The site on the ribosomal L7/L12-like protein from Ornithinimicrobium posed a mixed chemical problem. Its largely helical surface placed leucine, isoleucine and proline beside lysine and arginine, so a binder had to cover nonpolar patches while accommodating the positive charges around them. The binder here was a nanobody (VHH). All structures and binding outcomes were computational predictions, and none was measured.

The target sequence, possibly one domain of the protein: MGLFGNDDQIRSLTRQVTDLKAQVQRLTAVVELLAREQGVSTAALAAVAPAEEPWVDEARRMKAETGPIAAIKLVRERTGMGLREAKEAVDRL

The starting nanobody sequence: QVQLVESGGGLVQAGGSLRLSCTASGRTSSIDVMAWFRQAPGKERDRVSAILIEFDLTWYHDSVKGRFTISRDNAKNTVYLQMNSLKPEDTAVYYCAADGLGPTSLADEYDYWGQGTQVTVSS

Folding the sequences together gives this model.
């Protein structure tokens, strides 16, 4: 087993992110199916889920304290969304 | 790999003006943000101004608003900081920084830094 370069690490991490995204999609679909089969209401699901995504309050504070560019960086870091989407999200805060 | 080279620093009297330049070279297509920081002796490095390149979205620290203007020339991969109405408190080493806003980019860190250029404002 030899030493790995930065390109190999980036490729491995990218594959891991892709795999995790696919796993989240599968788990989300299973949760939705089970909720429907068990008669779990939207209200019951909301009671155990956060009211907002974890990053929203943090981004709002960053925008106010450090500015919109820093908030956009934060949103990209937390969510992985595209640059235009992140800017649009920060604009609405 | 990106390299940043600052120029334009020097000695100027209070009330005067300077224009700093920062030219990026290398893999510049990965850069989404360019910024200016400054560090006075014995103090922590402070944010001065930033520009989000694709949208020309600019930001300024309150202490420089109305006096400093950040701009850029896309063709030259160069960012400028026009500093007007300079005060002795603006004396510092000014650093150019650049960052890609990819999913692994940390919110309060910049990937690339220049060597800095001295600005001295005499009273």

Residues were numbered sequentially along each chain, without an antibody numbering scheme. Each variant was built on, and compared with, the best design so far, called the baseline. Substitutions were always in the nanobody, whose three binding loops are CDR1, CDR2 and CDR3.

The first variant changed three CDR3 residues: leucine 101 to phenylalanine, alanine 107 to leucine and glutamate 109 to threonine. Leu101 had packed against target Lys73 and Ala107 against Leu74, while the backbones at 101, 107 and 109 hydrogen-bonded to target Arg76, Glu77 and Lys73, respectively. Predicted binding was stronger, and all three substitutions entered the baseline. Phe101 additionally reached target Leu83, Leu107 lay against both Lys73 and Leu74 but lost the bond to Glu77, and Thr109 kept its backbone bond. Wider nonpolar coverage may have helped, although the gain could not be assigned to one substitution.

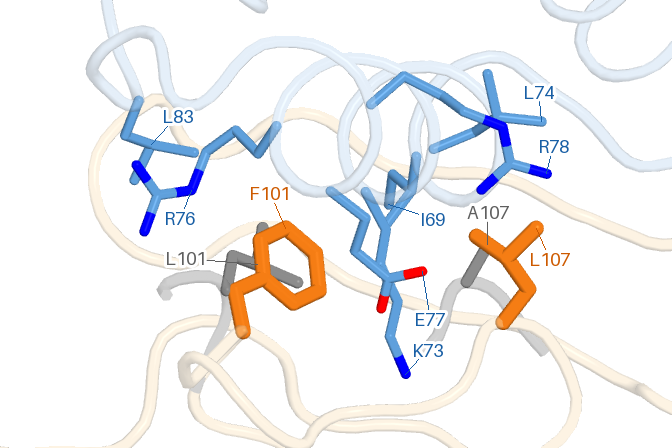
Leucine 101 to phenylalanine and alanine 107 to leucine near target Lys73, Leu74, Arg76 and Leu83, with old side chains in gray, new ones in orange and target residues in blue. Only one of the repeated predictions is pictured each time, with dashes for its possible hydrogen bonds; the description keeps to bonds found in a majority of the models.

The next variant combined valine 33 to alanine in CDR1, leucine 57 to serine in CDR2 and leucine 106 to phenylalanine in CDR3. Val33 had rested on target Ile69, Leu57 had covered Pro68 and Ile69, and the backbone of Leu106 had bonded to Lys73. This variant underperformed in silico and could not be placed reliably on the target. Shrinking two side chains around Ile69 plausibly uncovered that hydrophobic patch, though Phe106 might also have contributed.

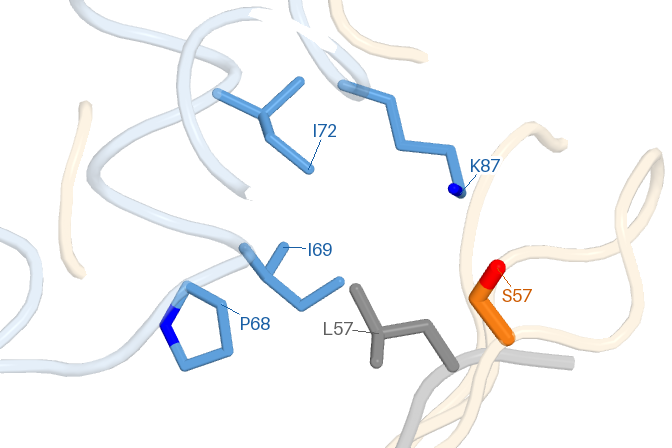
Leucine 57 to serine beside target Pro68, Ile69, Ile72 and Lys87.

Leucine 52 to glycine and glutamate 54 to serine, both in CDR2, were paired with phenylalanine 101 to leucine. Leu52 had spanned target Ile69 and Leu83, Glu54 had formed a salt bridge with Arg84, and Phe101 had contacted Lys73, Arg76 and Leu83. Predicted binding was much weaker, with no dependable binding geometry. Removing a hydrophobic side chain and a charge pair together offered a likely explanation.

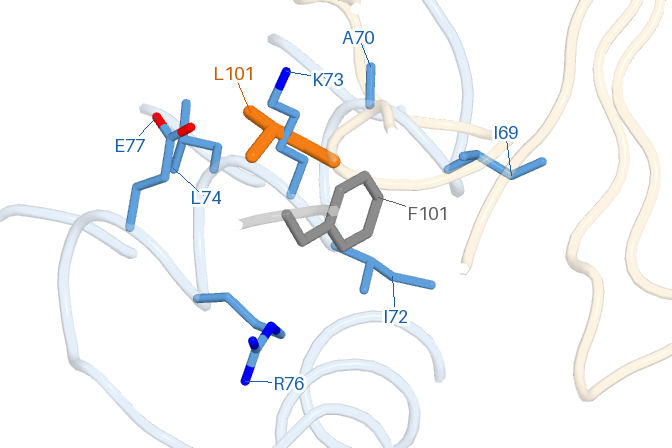
Phenylalanine 101 to leucine, laid onto the earlier pose, near target Ile69, Ile72, Lys73 and Arg76.

Aspartate 32 to glycine in CDR1 accompanied phenylalanine 55 to tyrosine in CDR2. Asp32 had only grazed target Leu83, whereas Phe55 had lain against Leu83, Arg84 and Lys87. The pair underperformed severely in silico, and the arrangement of the complex was uncertain. The added hydroxyl may have fitted poorly among those side chains, or glycine may have loosened CDR1.

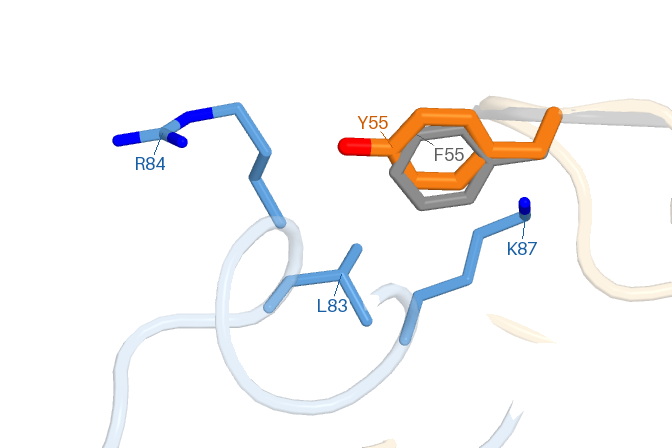
Phenylalanine 55 to tyrosine among target Leu83, Arg84 and Lys87.

Another variant carried methionine 34 to valine in CDR1, phenylalanine 101 to leucine and leucine 106 to serine. Met34 had made no persistent target contact, Phe101 had packed against target Lys73 and Leu83, and Leu106 had bonded to Lys73 through its backbone. Predicted binding was weaker. The backbone bonds at 101 and 106 survived and Val34 stayed clear of the target, but Leu101 no longer reached Leu83. That lost contact was one candidate cause, and altered support for the loops from positions 34 or 106 was another.

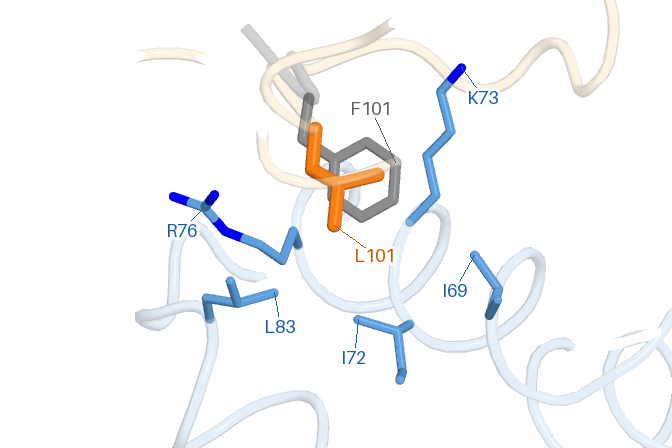
Phenylalanine 101 to leucine near target Ile72, Lys73, Arg76 and Leu83.

Within CDR2, glutamate 54 to tyrosine was combined with leucine 57 to isoleucine. The glutamate had paired with target Arg84, and the leucine had covered Pro68 and Ile69. The result was far weaker predicted binding and no trustworthy pose. Tyrosine could not supply the negative charge, and isoleucine, which branches closer to the backbone, may have fitted the patch less well.

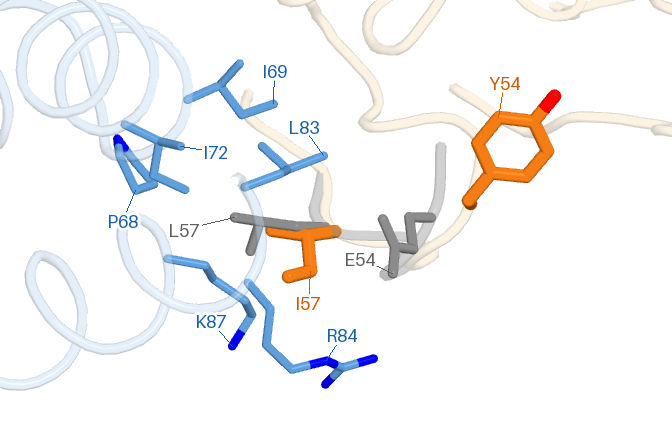
Leucine 57 to isoleucine and glutamate 54 to tyrosine, laid onto the earlier pose, near target Pro68, Ile69, Leu83 and Arg84.

Isoleucine 51 to tyrosine was tested alone, at a CDR2 position that had only brushed target Ile69. It outperformed the baseline in silico and was carried forward. Tyr51 touched Ile69 just as lightly, so its direct contacts did not explain the gain, and an effect on loop shape was possible. In the new baseline, Glu54 was modelled against target Leu83, and Phe101 also reached Ile72.

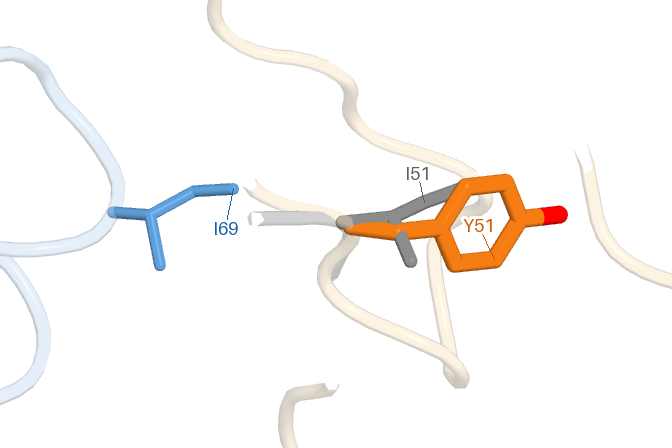
Isoleucine 51 to tyrosine near target Ile69.

Glutamate 54 to aspartate came with two CDR3 substitutions, proline 103 to isoleucine and leucine 107 to isoleucine. Glu54 had rested on target Leu83, Pro103 had lacked a stable target contact, and Leu107 had covered Lys73 and Leu74. Predicted binding was markedly weaker. Asp54 scarcely reached Leu83, Ile103 met target Gly80, and Ile107 exchanged Lys73 for Glu77 while keeping Leu74. Since aspartate preserved the charge, length may have mattered at 54, but the lost proline rigidity or the shifted packing at 107 could also have been responsible.

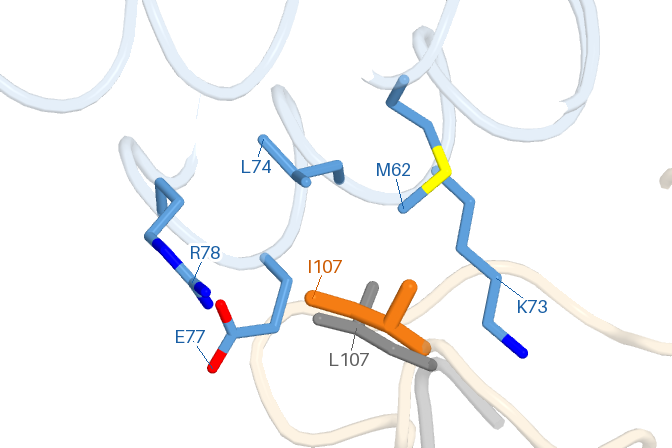
Leucine 107 to isoleucine near target Lys73, Leu74 and Glu77, with the old binder laid onto the new pose.

Phenylalanine 55 to tryptophan altered only the ring lying against target Leu83, Arg84 and Lys87. The variant underperformed by a wide margin in silico, and its placement was unreliable. Together with the earlier tyrosine variant, this suggested a space that suited a plain phenyl ring and left little room for added bulk or polarity.

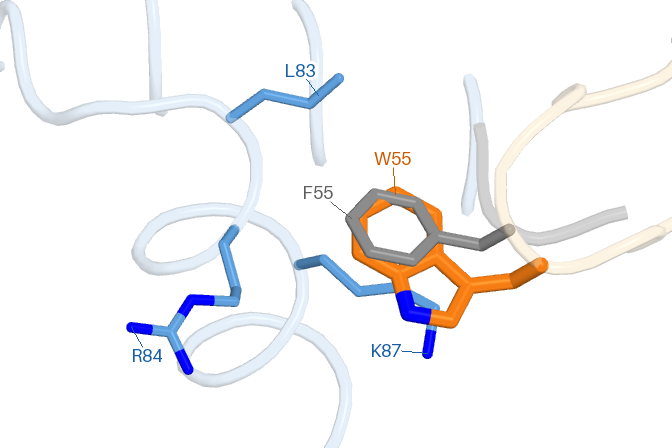
Phenylalanine 55 to tryptophan among target Leu83, Arg84 and Lys87.

A further variant joined glutamate 54 to glycine, glycine 102 to serine in CDR3 and leucine 107 to valine. Glu54 had contacted target Leu83 and Leu107 had contacted Lys73 and Leu74, while Gly102 had no lasting partner. Predicted binding was much weaker. Neither Gly54 nor Ser102 engaged the target consistently, Val107 lay against target Met62 and Leu74, and nanobody Ala50 picked up target Ile69. These new contacts apparently did not compensate for the packing lost on Leu83 and Lys73, although serine may also have disturbed the loop.

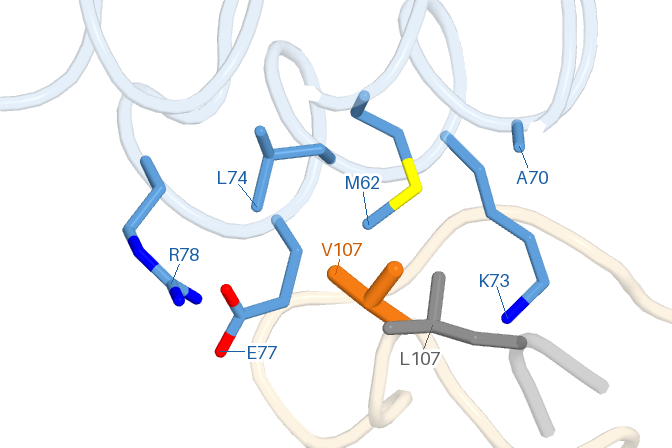
Leucine 107 to valine near target Met62, Lys73 and Leu74.

Phenylalanine 101 to leucine was then examined by itself. The ring had packed against target Ile72, Lys73 and Leu83, and its backbone had bonded to Arg76. Predicted binding was essentially unchanged, and the baseline kept Phe101. Leucine retained only the Lys73 packing and the Arg76 bond, which appeared to suffice here. This suggested that the accompanying substitutions had driven the earlier losses in variants containing Leu101, although those had a different baseline.

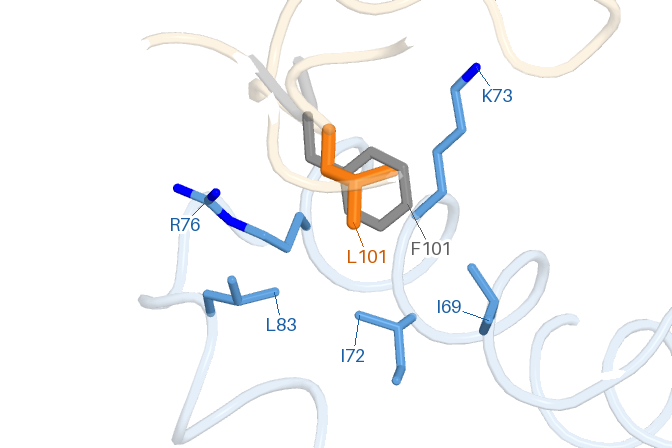
Phenylalanine 101 to leucine beside target Ile72, Lys73, Arg76 and Leu83.

Leucine 106 to isoleucine changed a residue that had met target Lys73 through a backbone hydrogen bond. The variant performed comparably in silico, and Leu106 stayed. The bond persisted, consistent with a contact that did not depend on the exact branching of the side chain.

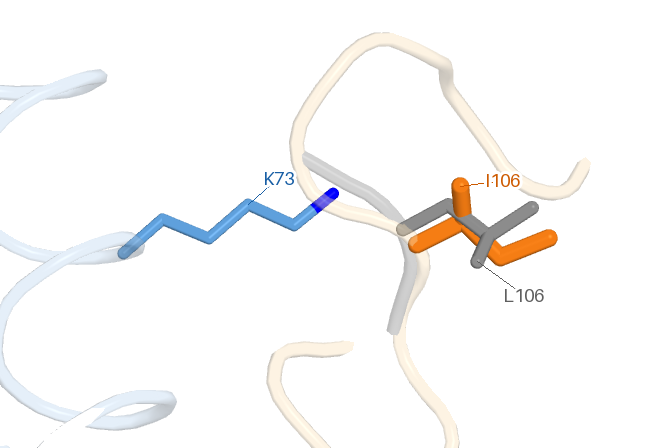
Leucine 106 to isoleucine near target Lys73.

Phenylalanine 101 to asparagine placed an amide where the ring had contacted target Ile72, Lys73 and Leu83. Predicted binding was far weaker, and no convincing complex emerged. Because leucine, of roughly similar size to asparagine, had been tolerated, the position probably needed a nonpolar side chain against the hydrocarbon stem of Lys73.

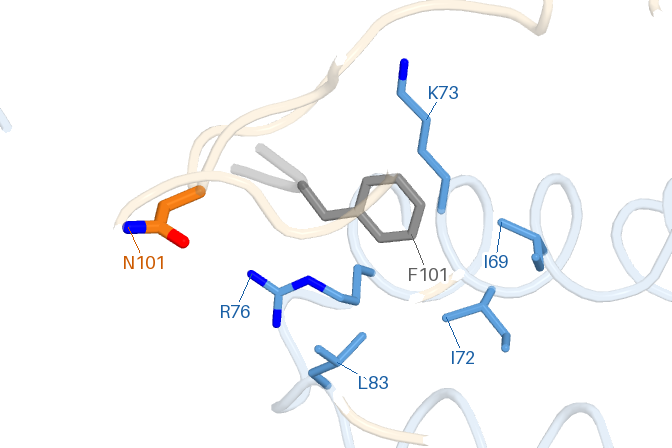
Phenylalanine 101 to asparagine, laid onto the earlier pose, near target Ile72, Lys73, Arg76 and Leu83.

Threonine 109 to valine exchanged a hydroxyl for a methyl group at a residue whose backbone had bonded to target Lys73. This variant greatly underperformed in silico. The bond remained, but nanobody Val33 lost its packing on target Ile69. The local contacts did not account for the result. The hydroxyl may have helped organize CDR3, with consequences elsewhere in the interface.

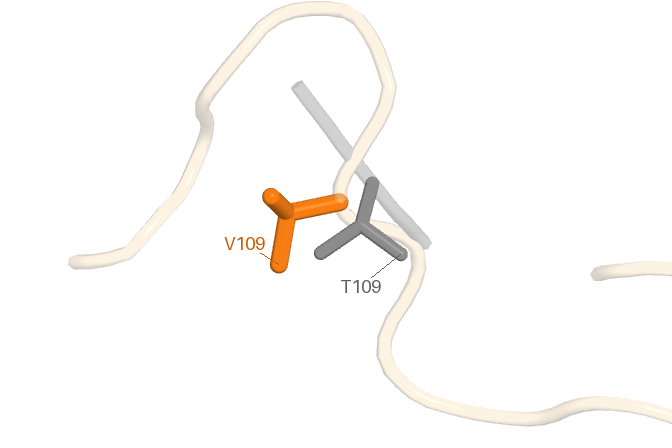
Threonine 109 to valine, with the old binder laid onto the new pose and no target residue close enough to be drawn.

Aspartate 99 to asparagine neutralized the CDR3 residue that had formed a salt bridge with target Lys73. Predicted binding became much weaker, and the nanobody could not be positioned with confidence. As the two side chains are nearly identical in shape, the lost negative charge was the likely cause.

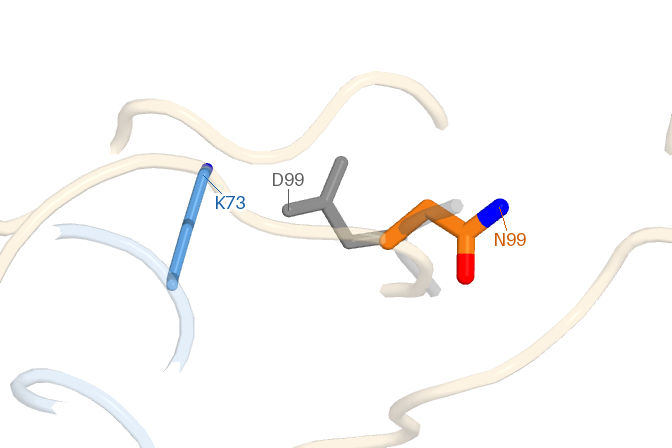
Aspartate 99 to asparagine, laid onto the earlier pose, beside target Lys73.

Tyrosine 51 to leucine was combined with serine 105 to histidine in CDR3 and leucine 107 to valine. Tyr51 had grazed target Ile69, Ser105 had lightly touched Lys73 and Glu77, and Leu107 had covered Lys73 and Leu74. The combination substantially underperformed in silico. Leu51 still brushed Ile69, His105 skimmed only Glu77, and Val107 kept Leu74 but met Lys73 through a backbone bond in place of packing. Giving up the favorable tyrosine and shortening residue 107 were both plausible causes, and an effect of histidine could not be excluded.

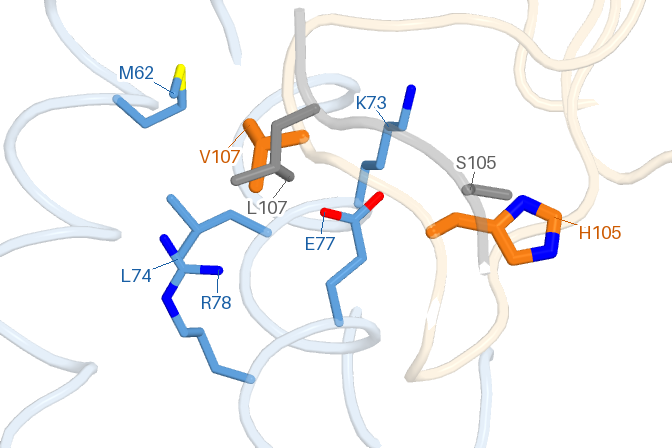
Leucine 107 to valine and serine 105 to histidine near target Lys73, Leu74 and Glu77.

Aspartate 32 to threonine was paired with glycine 100 to threonine in CDR3. Asp32 had made only marginal contact with target Leu83, and Gly100 had no regular target partner. Predicted binding was stronger, and both substitutions joined the baseline. Thr32 packed against Leu83, where its methyl group plausibly suited the leucine better than a carboxylate had. Thr100 made no sustained contact but may have stiffened the loop, and the two effects were not separated.

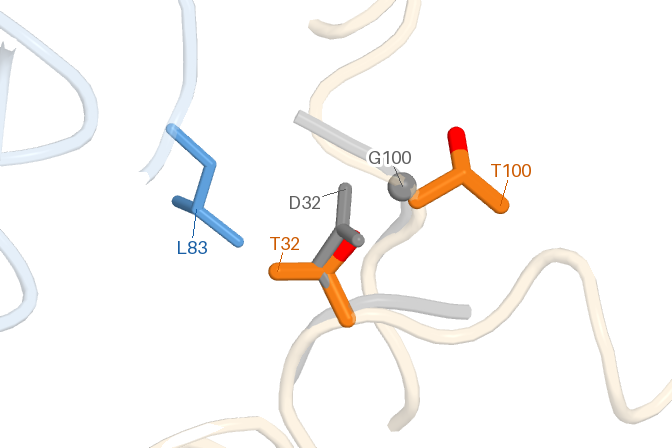
Aspartate 32 to threonine and glycine 100 to threonine, with target Leu83.

This baseline was the best design overall. It differed from the start by Thr32, Tyr51, Thr100, Phe101, Leu107 and Thr109, far outperformed it in silico, and had a confidently predicted interface.

Its sequence: QVQLVESGGGLVQAGGSLRLSCTASGRTSSITVMAWFRQAPGKERDRVSAYLIEFDLTWYHDSVKGRFTISRDNAKNTVYLQMNSLKPEDTAVYYCAADTFGPTSLLDTYDYWGQGTQVTVSS

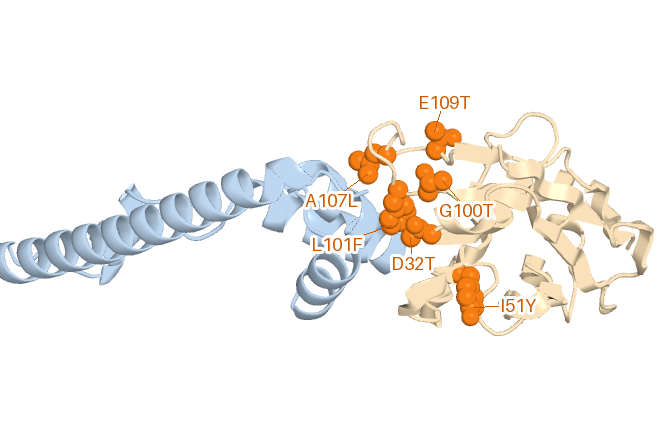
The whole final complex, with the target in pale blue, the nanobody in pale orange and the side chains that differ from the start as orange spheres.

Overall, the predictions favored nonpolar packing on the target's hydrophobic patches, with acidic partners for two of its positive charges. Target Lys73 was central, receiving a salt bridge from nanobody Asp99, backbone bonds from residues 106 and 109, and packing from 101 and 107. Position 101, which also bonded to target Arg76, accepted phenylalanine or leucine, and position 106 accepted leucine or isoleucine. The target's Pro68 and Ile69 patch was covered by nanobody Val33, Leu52 and Leu57, and target Leu83 by Thr32, Glu54, Phe55 and Phe101, with Glu54 also pairing with Arg84. Nanobody Arg47 and Trp59 contacted target Thr66 but were never varied. Tyrosine at 51 and threonine at 109 were preferred for reasons that appeared indirect.

The clearest changes to avoid, each tested alone, were neutralizing Asp99, making 101 polar with asparagine, enlarging Phe55 to tryptophan and replacing Thr109 with valine. The predictions also disfavored replacing Glu54, trimming the side chains around target Ile69, and putting valine or isoleucine at 107, although that evidence came only from combined substitutions.